Side-chain swaps in a minibinder against a Chitinibacteraceae nitrogen regulatory protein

The target is a nitrogen regulatory protein from Chitinibacteraceae.

Target sequence: MVTHPMNIAELIKPETILLDLNVSTRNRLFEEIARKLEQQYGLNRDQIVKSLIAREELGSTALGLGMALPHARLKGLTEAKAVYVRTTLALPFDAPDGKPVSHVLALLVPERATEAHLQLLASVAQLFSDQDFRQRLRSCATPDAVYQLFQTSAQA

Starting binder sequence: SDEEEEKLLVIEIIYRILKIFFEDEEELSEEIEEFIEQLMEASDPEDLIKAFKKFVKKLKRKRQ

This is the structural model for those sequences.
């Protein structure tokens, strides 16, 4: 299997967008992300939660500017999966800029991730580095609006 | 200044993404650090993303 998404927009779907999620801790956030991935893709919820927590314990995945990129390698996964979350209240995440996080892009990647992930990562860096994109993302009222924003902003 | 602050934030995002996904590849650690030092010398946030994309392509070629 050599078919890999080259762009984050290919992974984002309305069904894996969680807006105004009411959680107060990072672990609860990971539980809700895993629940959505189980619901949408039949993935093992407990495996996902444990993997996300274990990765986060090695060092925070917060990027700064209220954003985090929690991720984990998952056995049995053939293609990367993503969940976008905006929380009602910003969470402590040990960010490098000391700010709490309310925008989360979670990535589950195959155990044998390759150079294709580099292109995916470049697309994430491009979007999150764009101030206009970040501002528009904060204003989205629906999963469809978020989906459309990713589609129109994440171009090659 | 606001422009320098934005530049540093973009560099931090790039660095965090590289470290997050290549933490287990010690061979690349020195190349990543060198690349980040080069980004610190750049003037324009748009140049940072272009440089990052070129760096990613360079890494793909070396692994062929």
């Amino acid at each position: 299997m050599v078919t890999h998404p080259m762009n984050i927009a290919e992974l984002i779907k309305p069904e894996t967008i969680l807006l105004d999620l009411n959680v107060s801790t990072r672990n609860r956030l990971f539980e809700e992300i895993a629940r959505k991935l189980e619901q949408q893709y039949g993935l093992n919820r407990d495996q996902i939660v444990k993997s996300l927590i274990a990765r986060e314990e090695l060092g925070s995945t917060a990027l700064g500017l209220g954003m985090a990129l929690p991720h984990a390698r998952l056995k049995g996964l053939t293609e990367a999966k993503a969940v976008y979350v905006r929380t009602t209240l910003a969470l402590p995440f040990d960010a490098p800029d000391g700010k709490p996080v309310s925008h989360v892009l979670a990535l589950l990647v195959p155990e044998r991730a390759t150079e294709a992930h580099l292109q995916l990562l470049a697309s994430v860096a491009q979007l999150f580095s764009d101030q206009d994109f970040r501002q528009r993302l904060r204003s989205c009222a629906t999963p469809d609006a978020v989906y459309q924003l990713f589609q129109t902003s994440a171009q090659a | 200044s606001d422009e320098e602050e934005e530049k540093l934030l973009v560099i931090e995002i790039i660095y965090r993404i590289l470290k997050i996904f290549f933490e287990d590849e010690e061979e690349l650690s020195e190349e990543i650090e060198e690349f980040i030092e080069q980004l610190m010398e750049a003037s324009d946030p748009e140049d940072l993303i272009k440089a990052f994309k070129k760096f990613v392509k360079k890494l793909k070629r070396k692994r062929q």

None of these binders has been made or assayed, so all structures and effects on binding are predictions.

Design 1 makes two swaps in the starting binder, I17Y in helix 1 and K60H in helix 3. I17 rests against target L121 and A125, and K60 against target E115. The pair is predicted to weaken binding, and the model cannot place the variant reliably. Tyrosine may be too bulky for this nonpolar patch, but this design cannot separate the swaps. The starting binder remains the current lead.

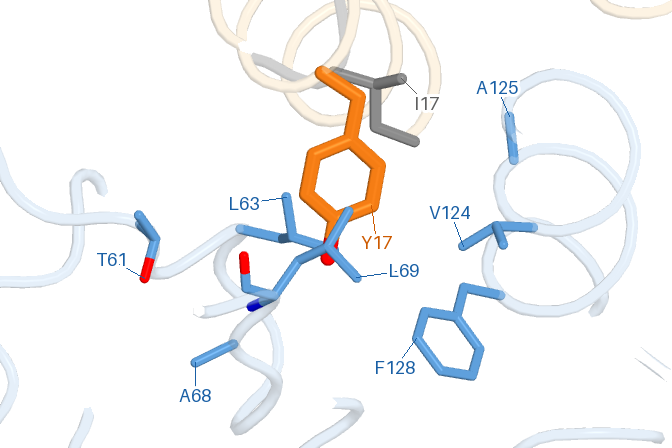
I17Y overlaid on the earlier pose, with the old side chain gray, the new one orange and target residues, including L69, V124 and A125, blue. Here and below, any dashes link polar atoms that lie close in one sampled model; some don't hold up in repeat predictions, and the text doesn't count them.

Design 2 carries R63E near the end of helix 3, where R63 only grazes target E115. Predicted binding is unchanged, and the swap is not kept. E63 makes no lasting contact, although binder I49 picks up target A125. The position is probably too peripheral for a charge reversal to matter.

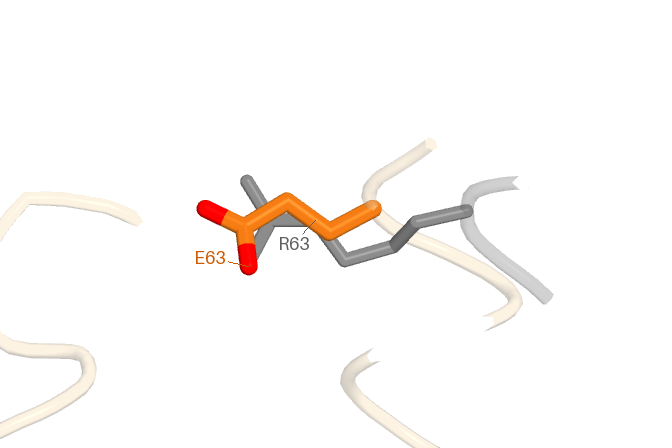
R63E, with the old binder overlaid on the new pose and no target residue near enough to show.

Design 3 combines I17L with K53R in helix 3. I17 lies on target L121 and A125, while K53 hydrogen-bonds to target Q126. Predicted binding stays about the same, and neither swap is adopted. L17 keeps the old partners and adds target L69; R53 keeps the hydrogen bond and reaches target A122. Both swaps conserve side-chain character, which may explain their tolerance.

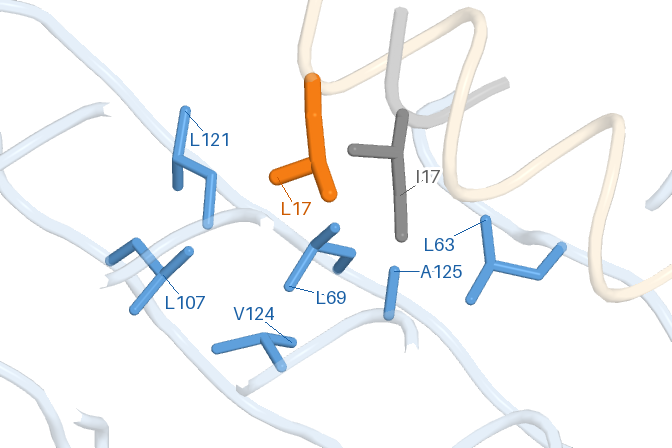
I17L among target L69, L121, V124 and A125.

Design 4 introduces V56W in helix 3, where valine touches target L118. This binder is predicted to bind more weakly and has no dependable pose, so it is dropped. The large, rigid indole probably does not fit between the two helices.

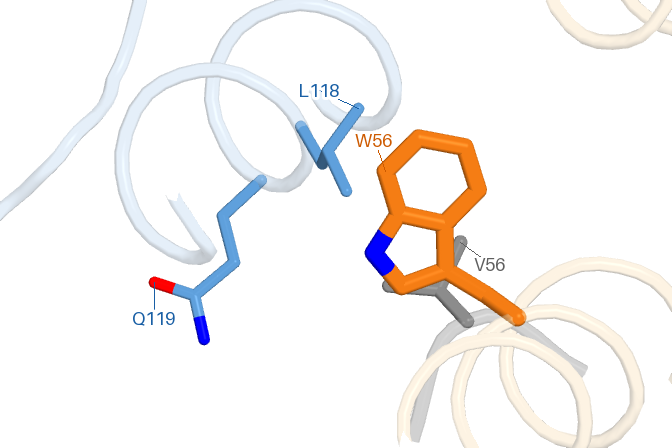
V56W beside target L118 and Q119.

Design 5 pairs F21E in helix 1 with K60E. F21 contacts target H71 and L121, and K60 contacts target E115. Predicted binding is essentially unchanged, and the current lead stands. E21 forms a salt bridge with target R73 and touches L118, while E60 lies along target T114, E115 and L118. Binder I20 loses target H71, and binder E23 loses its salt bridge to target R55. The gains and losses may cancel.

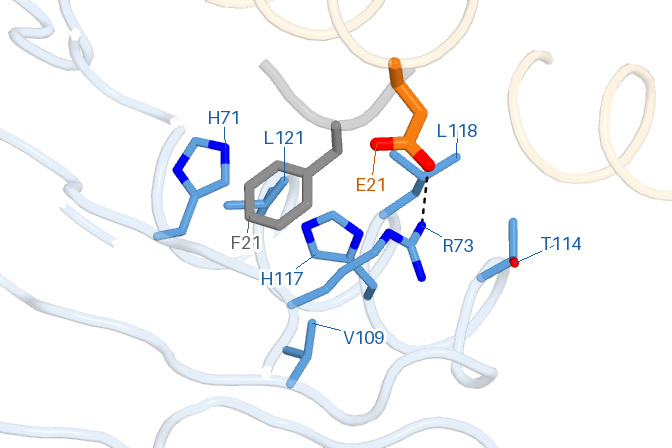
F21E with target H71, R73, L118 and L121.

Design 6 tests R63H, replacing the arginine that brushes target E115. The model predicts no real change in binding, and the swap is set aside. Like glutamate, histidine finds no stable partner here, again suggesting that the position contributes little.

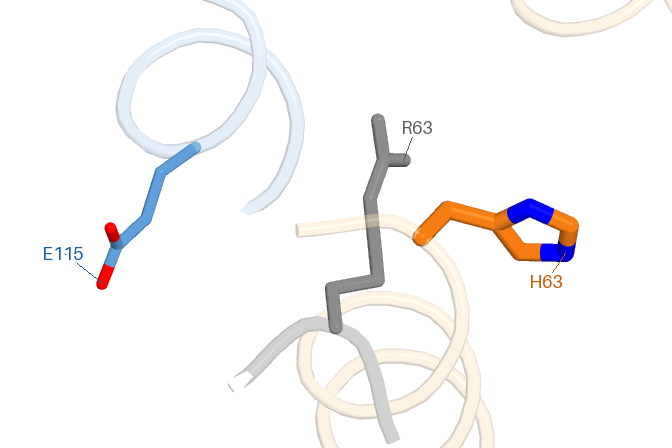
R63H near target E115.

Design 7 makes E12L in helix 1, where glutamate has only marginal contact with target L63 and P96. Predicted binding is unchanged, so E12 stays. Leucine does not settle against the target, probably because the position is too far out for a nonpolar side chain to become buried.

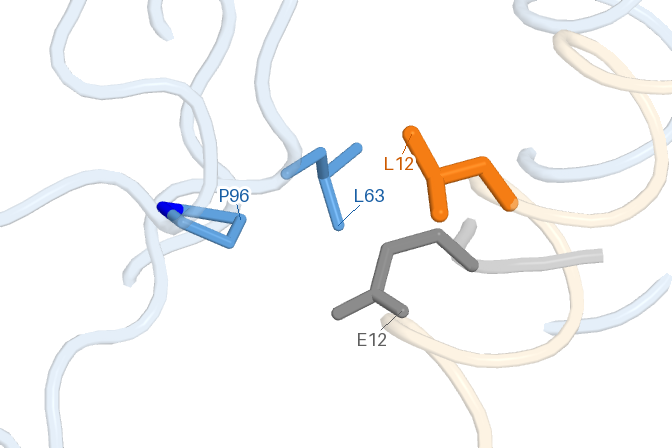
E12L near target L63 and P96.

Design 8 carries I20R in helix 1, where isoleucine sits against target T61 and H71. The swap is predicted to weaken binding and is discarded. The model gives no trustworthy pose. A long, positive side chain may suit this spot poorly, particularly with target R55 nearby.

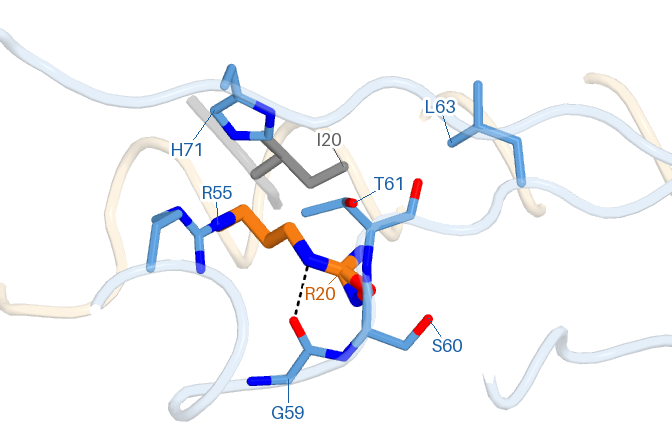
I20R with target R55, T61 and H71.

Design 9 makes F22M at the end of helix 1, where the ring leans on target L118. Predicted binding holds level, and the swap is not retained. M22 has no persistent contact, and the salt bridge from binder E23 to target R55 disappears. Neither interaction appears essential.

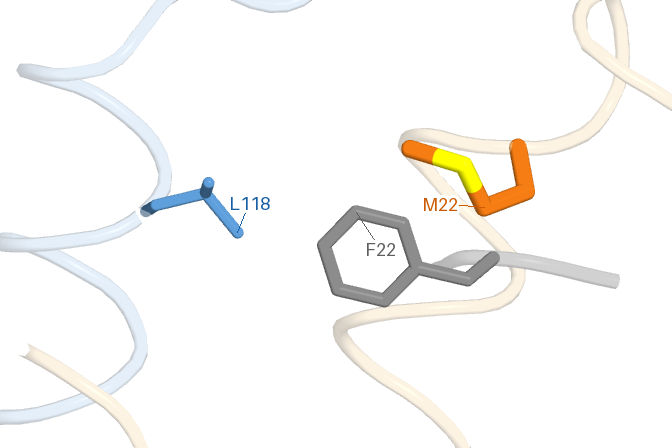
F22M beside target L118.

Design 10 tests K60H alone, replacing the lysine that lies against target E115. Predicted binding is improved, and this design becomes the current lead. H60 touches both target T114 and E115. Elsewhere, binder I20 gains a backbone hydrogen bond to target R55, binder I49 reaches target A125, and binder F52 reaches target L121. The compact ring may let the binder seat more closely, although glutamate also reached target T114 in design 5, so that contact alone is an incomplete explanation. The result points to I17Y as the likely liability in design 1.

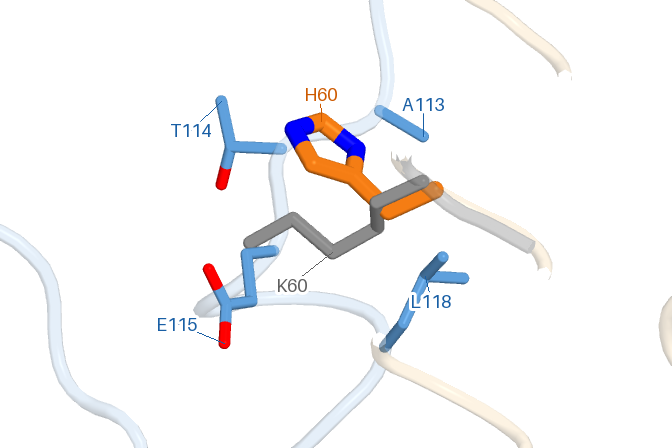
K60H with target T114, E115 and L118, the old binder overlaid on the new pose.

Design 11 adds V56L. In the current lead, V56 contacts target L118 and Q119. The variant is predicted to bind much more tightly and takes over as the current lead. L56 retains both partners and extends to target L121 and A122. Binder I20 also gains target L69, while binder I17 loses target L63. Leucine seems to fill space that valine leaves open, without the bulk of tryptophan, and it is also better suited to a helix than valine.

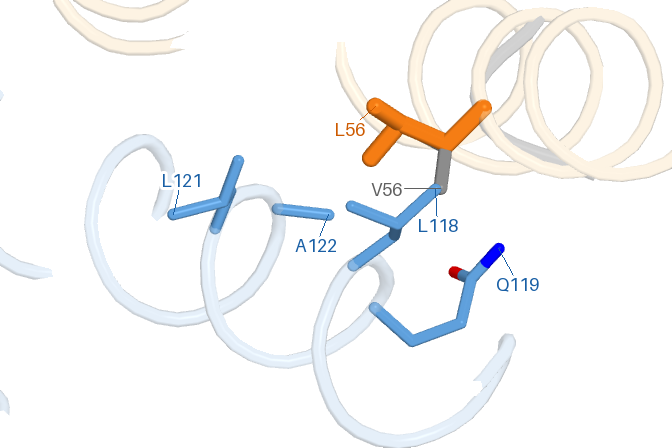
V56L against target L118, Q119, L121 and A122.

Design 12 combines F52Q and L56P in helix 3. F52 covers target L121, A122 and A125, and L56 covers target L118, Q119, L121 and A122. Predicted binding is sharply reduced, with no reliable pose, and both swaps are rejected. Glutamine puts a polar group on a nonpolar surface, and proline tends to break helices. Either could account for the loss.

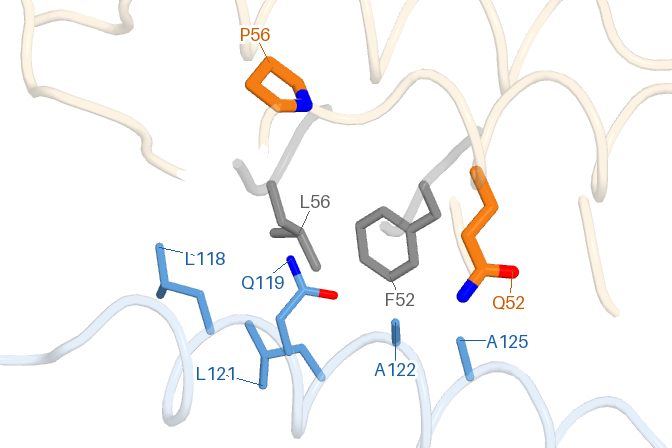
F52Q and L56P overlaid on the earlier pose, with target L118, L121, A122 and A125.

Design 13 makes I20H and F21M. I20 touches target T61, L69 and H71, and its backbone hydrogen-bonds to target R55 and H71. F21 sits among target L69, H71, L107 and L121. By the model, this variant is far less likely to bind, and it is dropped. Its placement is uncertain. Histidine adds polarity and methionine removes a ring, which may loosen this end of helix 1, but their separate effects are unknown.

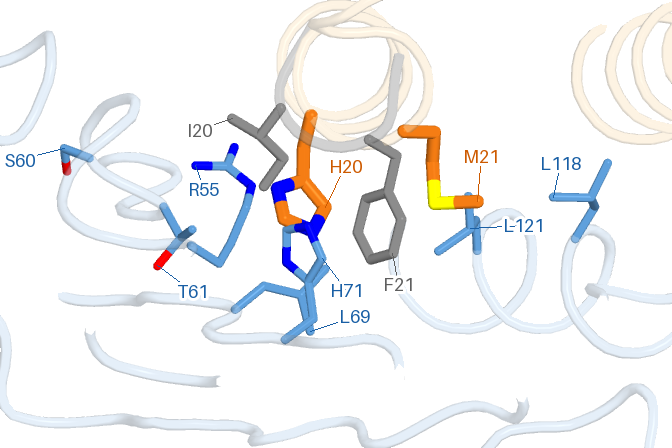
I20H and F21M overlaid on the earlier pose, with target T61, L69, H71 and L121.

Design 14 pairs I13V in helix 1 with I49Q in helix 3. I13 contacts target A125 and S129, and I49 contacts target A125 and Q126. The swaps are predicted to weaken binding greatly and are not kept. No convincing pose emerges. Shortening one side chain and making the other polar may undo the nonpolar cover around target A125, though neither swap is tested alone.

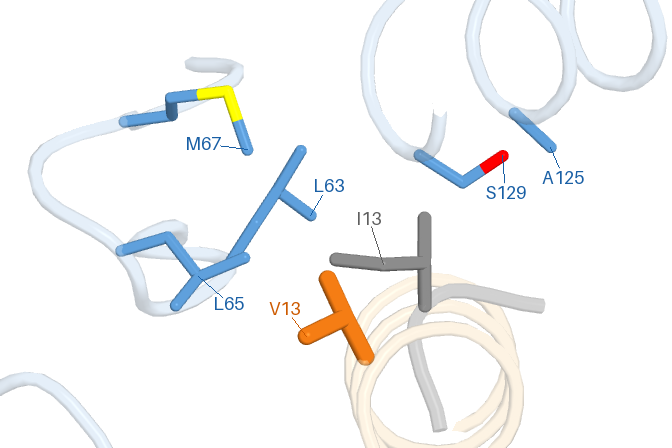
I13V overlaid on the earlier pose, with target L63, L65, A125 and S129.

Design 15 carries only F21L, replacing the ring that meets target L69, H71, L107 and L121. Predicted binding is reduced, so F21 stays. The pose shifts, and L21 touches only target L118 and L121. Binder E6 gains target Q131 and a salt bridge to R134, and binder L9 gains target L63. However, binder I13 loses target S129, binder R16 loses target P96, and binder I20 loses its backbone hydrogen bond to target R55. Leucine apparently neither reaches the target's strands as the ring does nor offers the compensating salt bridge seen with glutamate.

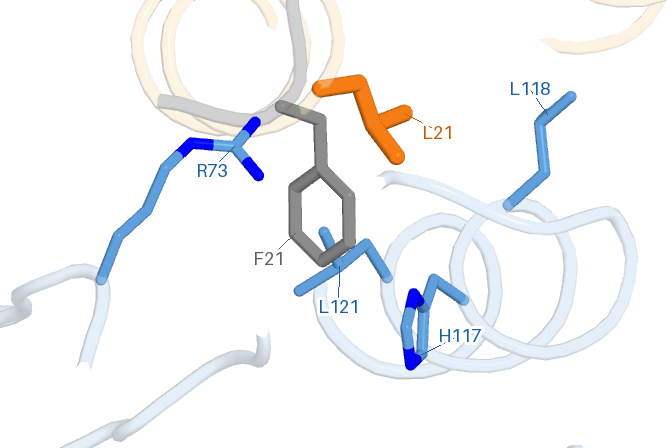
F21L with target R73, L118 and L121, the old binder overlaid on the new pose.

Design 16 combines F21W with K53R. F21 contacts target L69, H71, L107 and L121, while K53 lies on target Q119 and A122 and hydrogen-bonds to Q119 through its backbone. The pair is predicted to strengthen binding, and this design becomes the current lead. W21 gives up target L69 but adds V109 and L118. R53 keeps the lysine's contacts and adds hydrogen bonds to the side chain and backbone of target Q119. Binder I17 regains target L63, and binder E23 settles against target R55. The indole may better span the gap between the target's strands and helix, and arginine offers more hydrogen-bond donors, but the gain cannot be assigned to either alone.

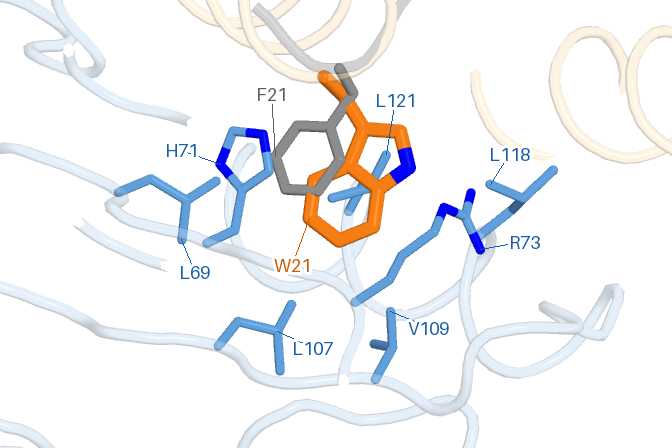
F21W among target H71, L107, V109, L118 and L121.

Design 17 makes P45K near the start of helix 3, where proline has no regular contact with the target. Predicted binding is unchanged, and the swap is not adopted. Lysine also stays clear of the target, consistent with a position outside the interface.

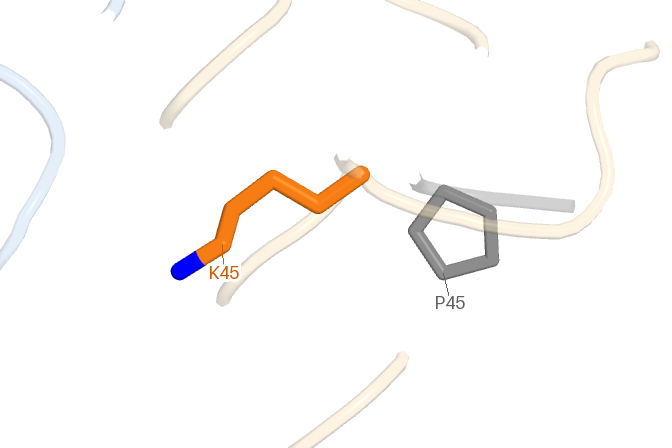
P45K, with no target residue within drawing range.

Design 18 introduces M40K in helix 2, where methionine does not engage the target. Predicted binding remains about the same, and the current lead is retained. K40 finds no partner either, probably because helix 2 lies away from the binding face.

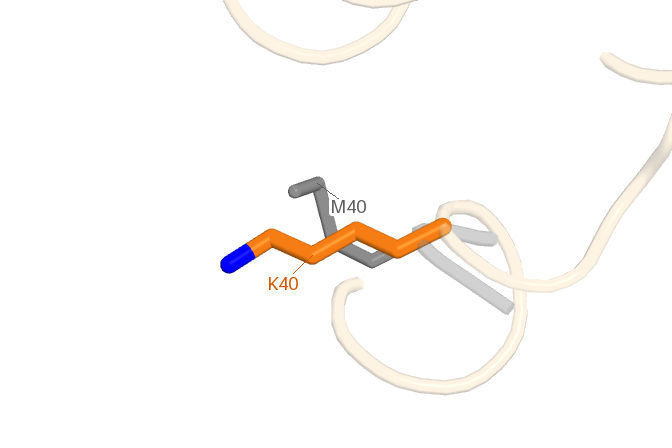
M40K, with no target residue nearby to show.

The best design overall is design 16, which carries F21W, K53R, V56L and K60H. It is predicted to bind much more tightly than the starting binder, and its interface is modelled with confidence.

Final binder sequence: SDEEEEKLLVIEIIYRILKIWFEDEEELSEEIEEFIEQLMEASDPEDLIKAFRKFLKKLHRKRQ

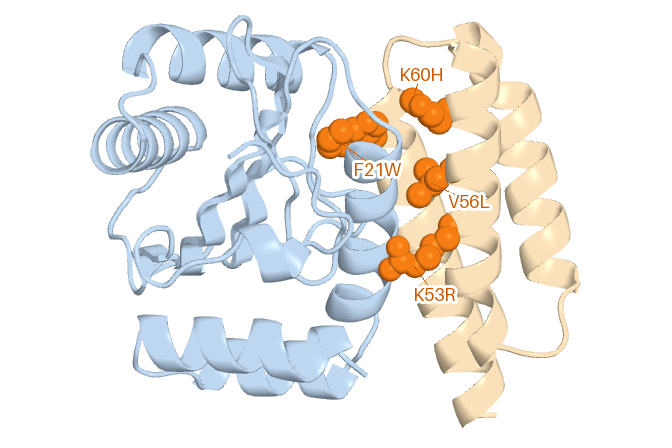
The final complex, with the target pale blue, the binder pale orange and the changed side chains as orange spheres.

Against this target, the predictions favor nonpolar side chains from binder helices 1 and 3 covering the target helix from L118 to A125 and the neighboring L69, H71, L107 and V109. The clearest preference is for leucine at binder position 56, over both valine and tryptophan. Binder position 21 does best with an aromatic ring, tryptophan in the best design, although glutamate paired with target R73 is tolerated alongside K60E. Position 17 suits isoleucine or leucine, and position 20 suits isoleucine. Binder I13, I49 and F52 are best retained, though that evidence comes from paired swaps.

At the rim, the predictions favor binder H60 against target T114 and E115, and the best design has binder R53 hydrogen-bonding to target Q119. Binder R16, never varied, hydrogen-bonds to the backbone of target S60 and A62. The swaps tried at binder positions 12, 22, 40, 45 and 63 make little predicted difference. The model argues against tryptophan at 56, arginine at 20, leucine at 21 and probably tyrosine at 17. With less certainty about the individual swaps, it also disfavors proline within helix 3 and polar replacements at 49 and 52.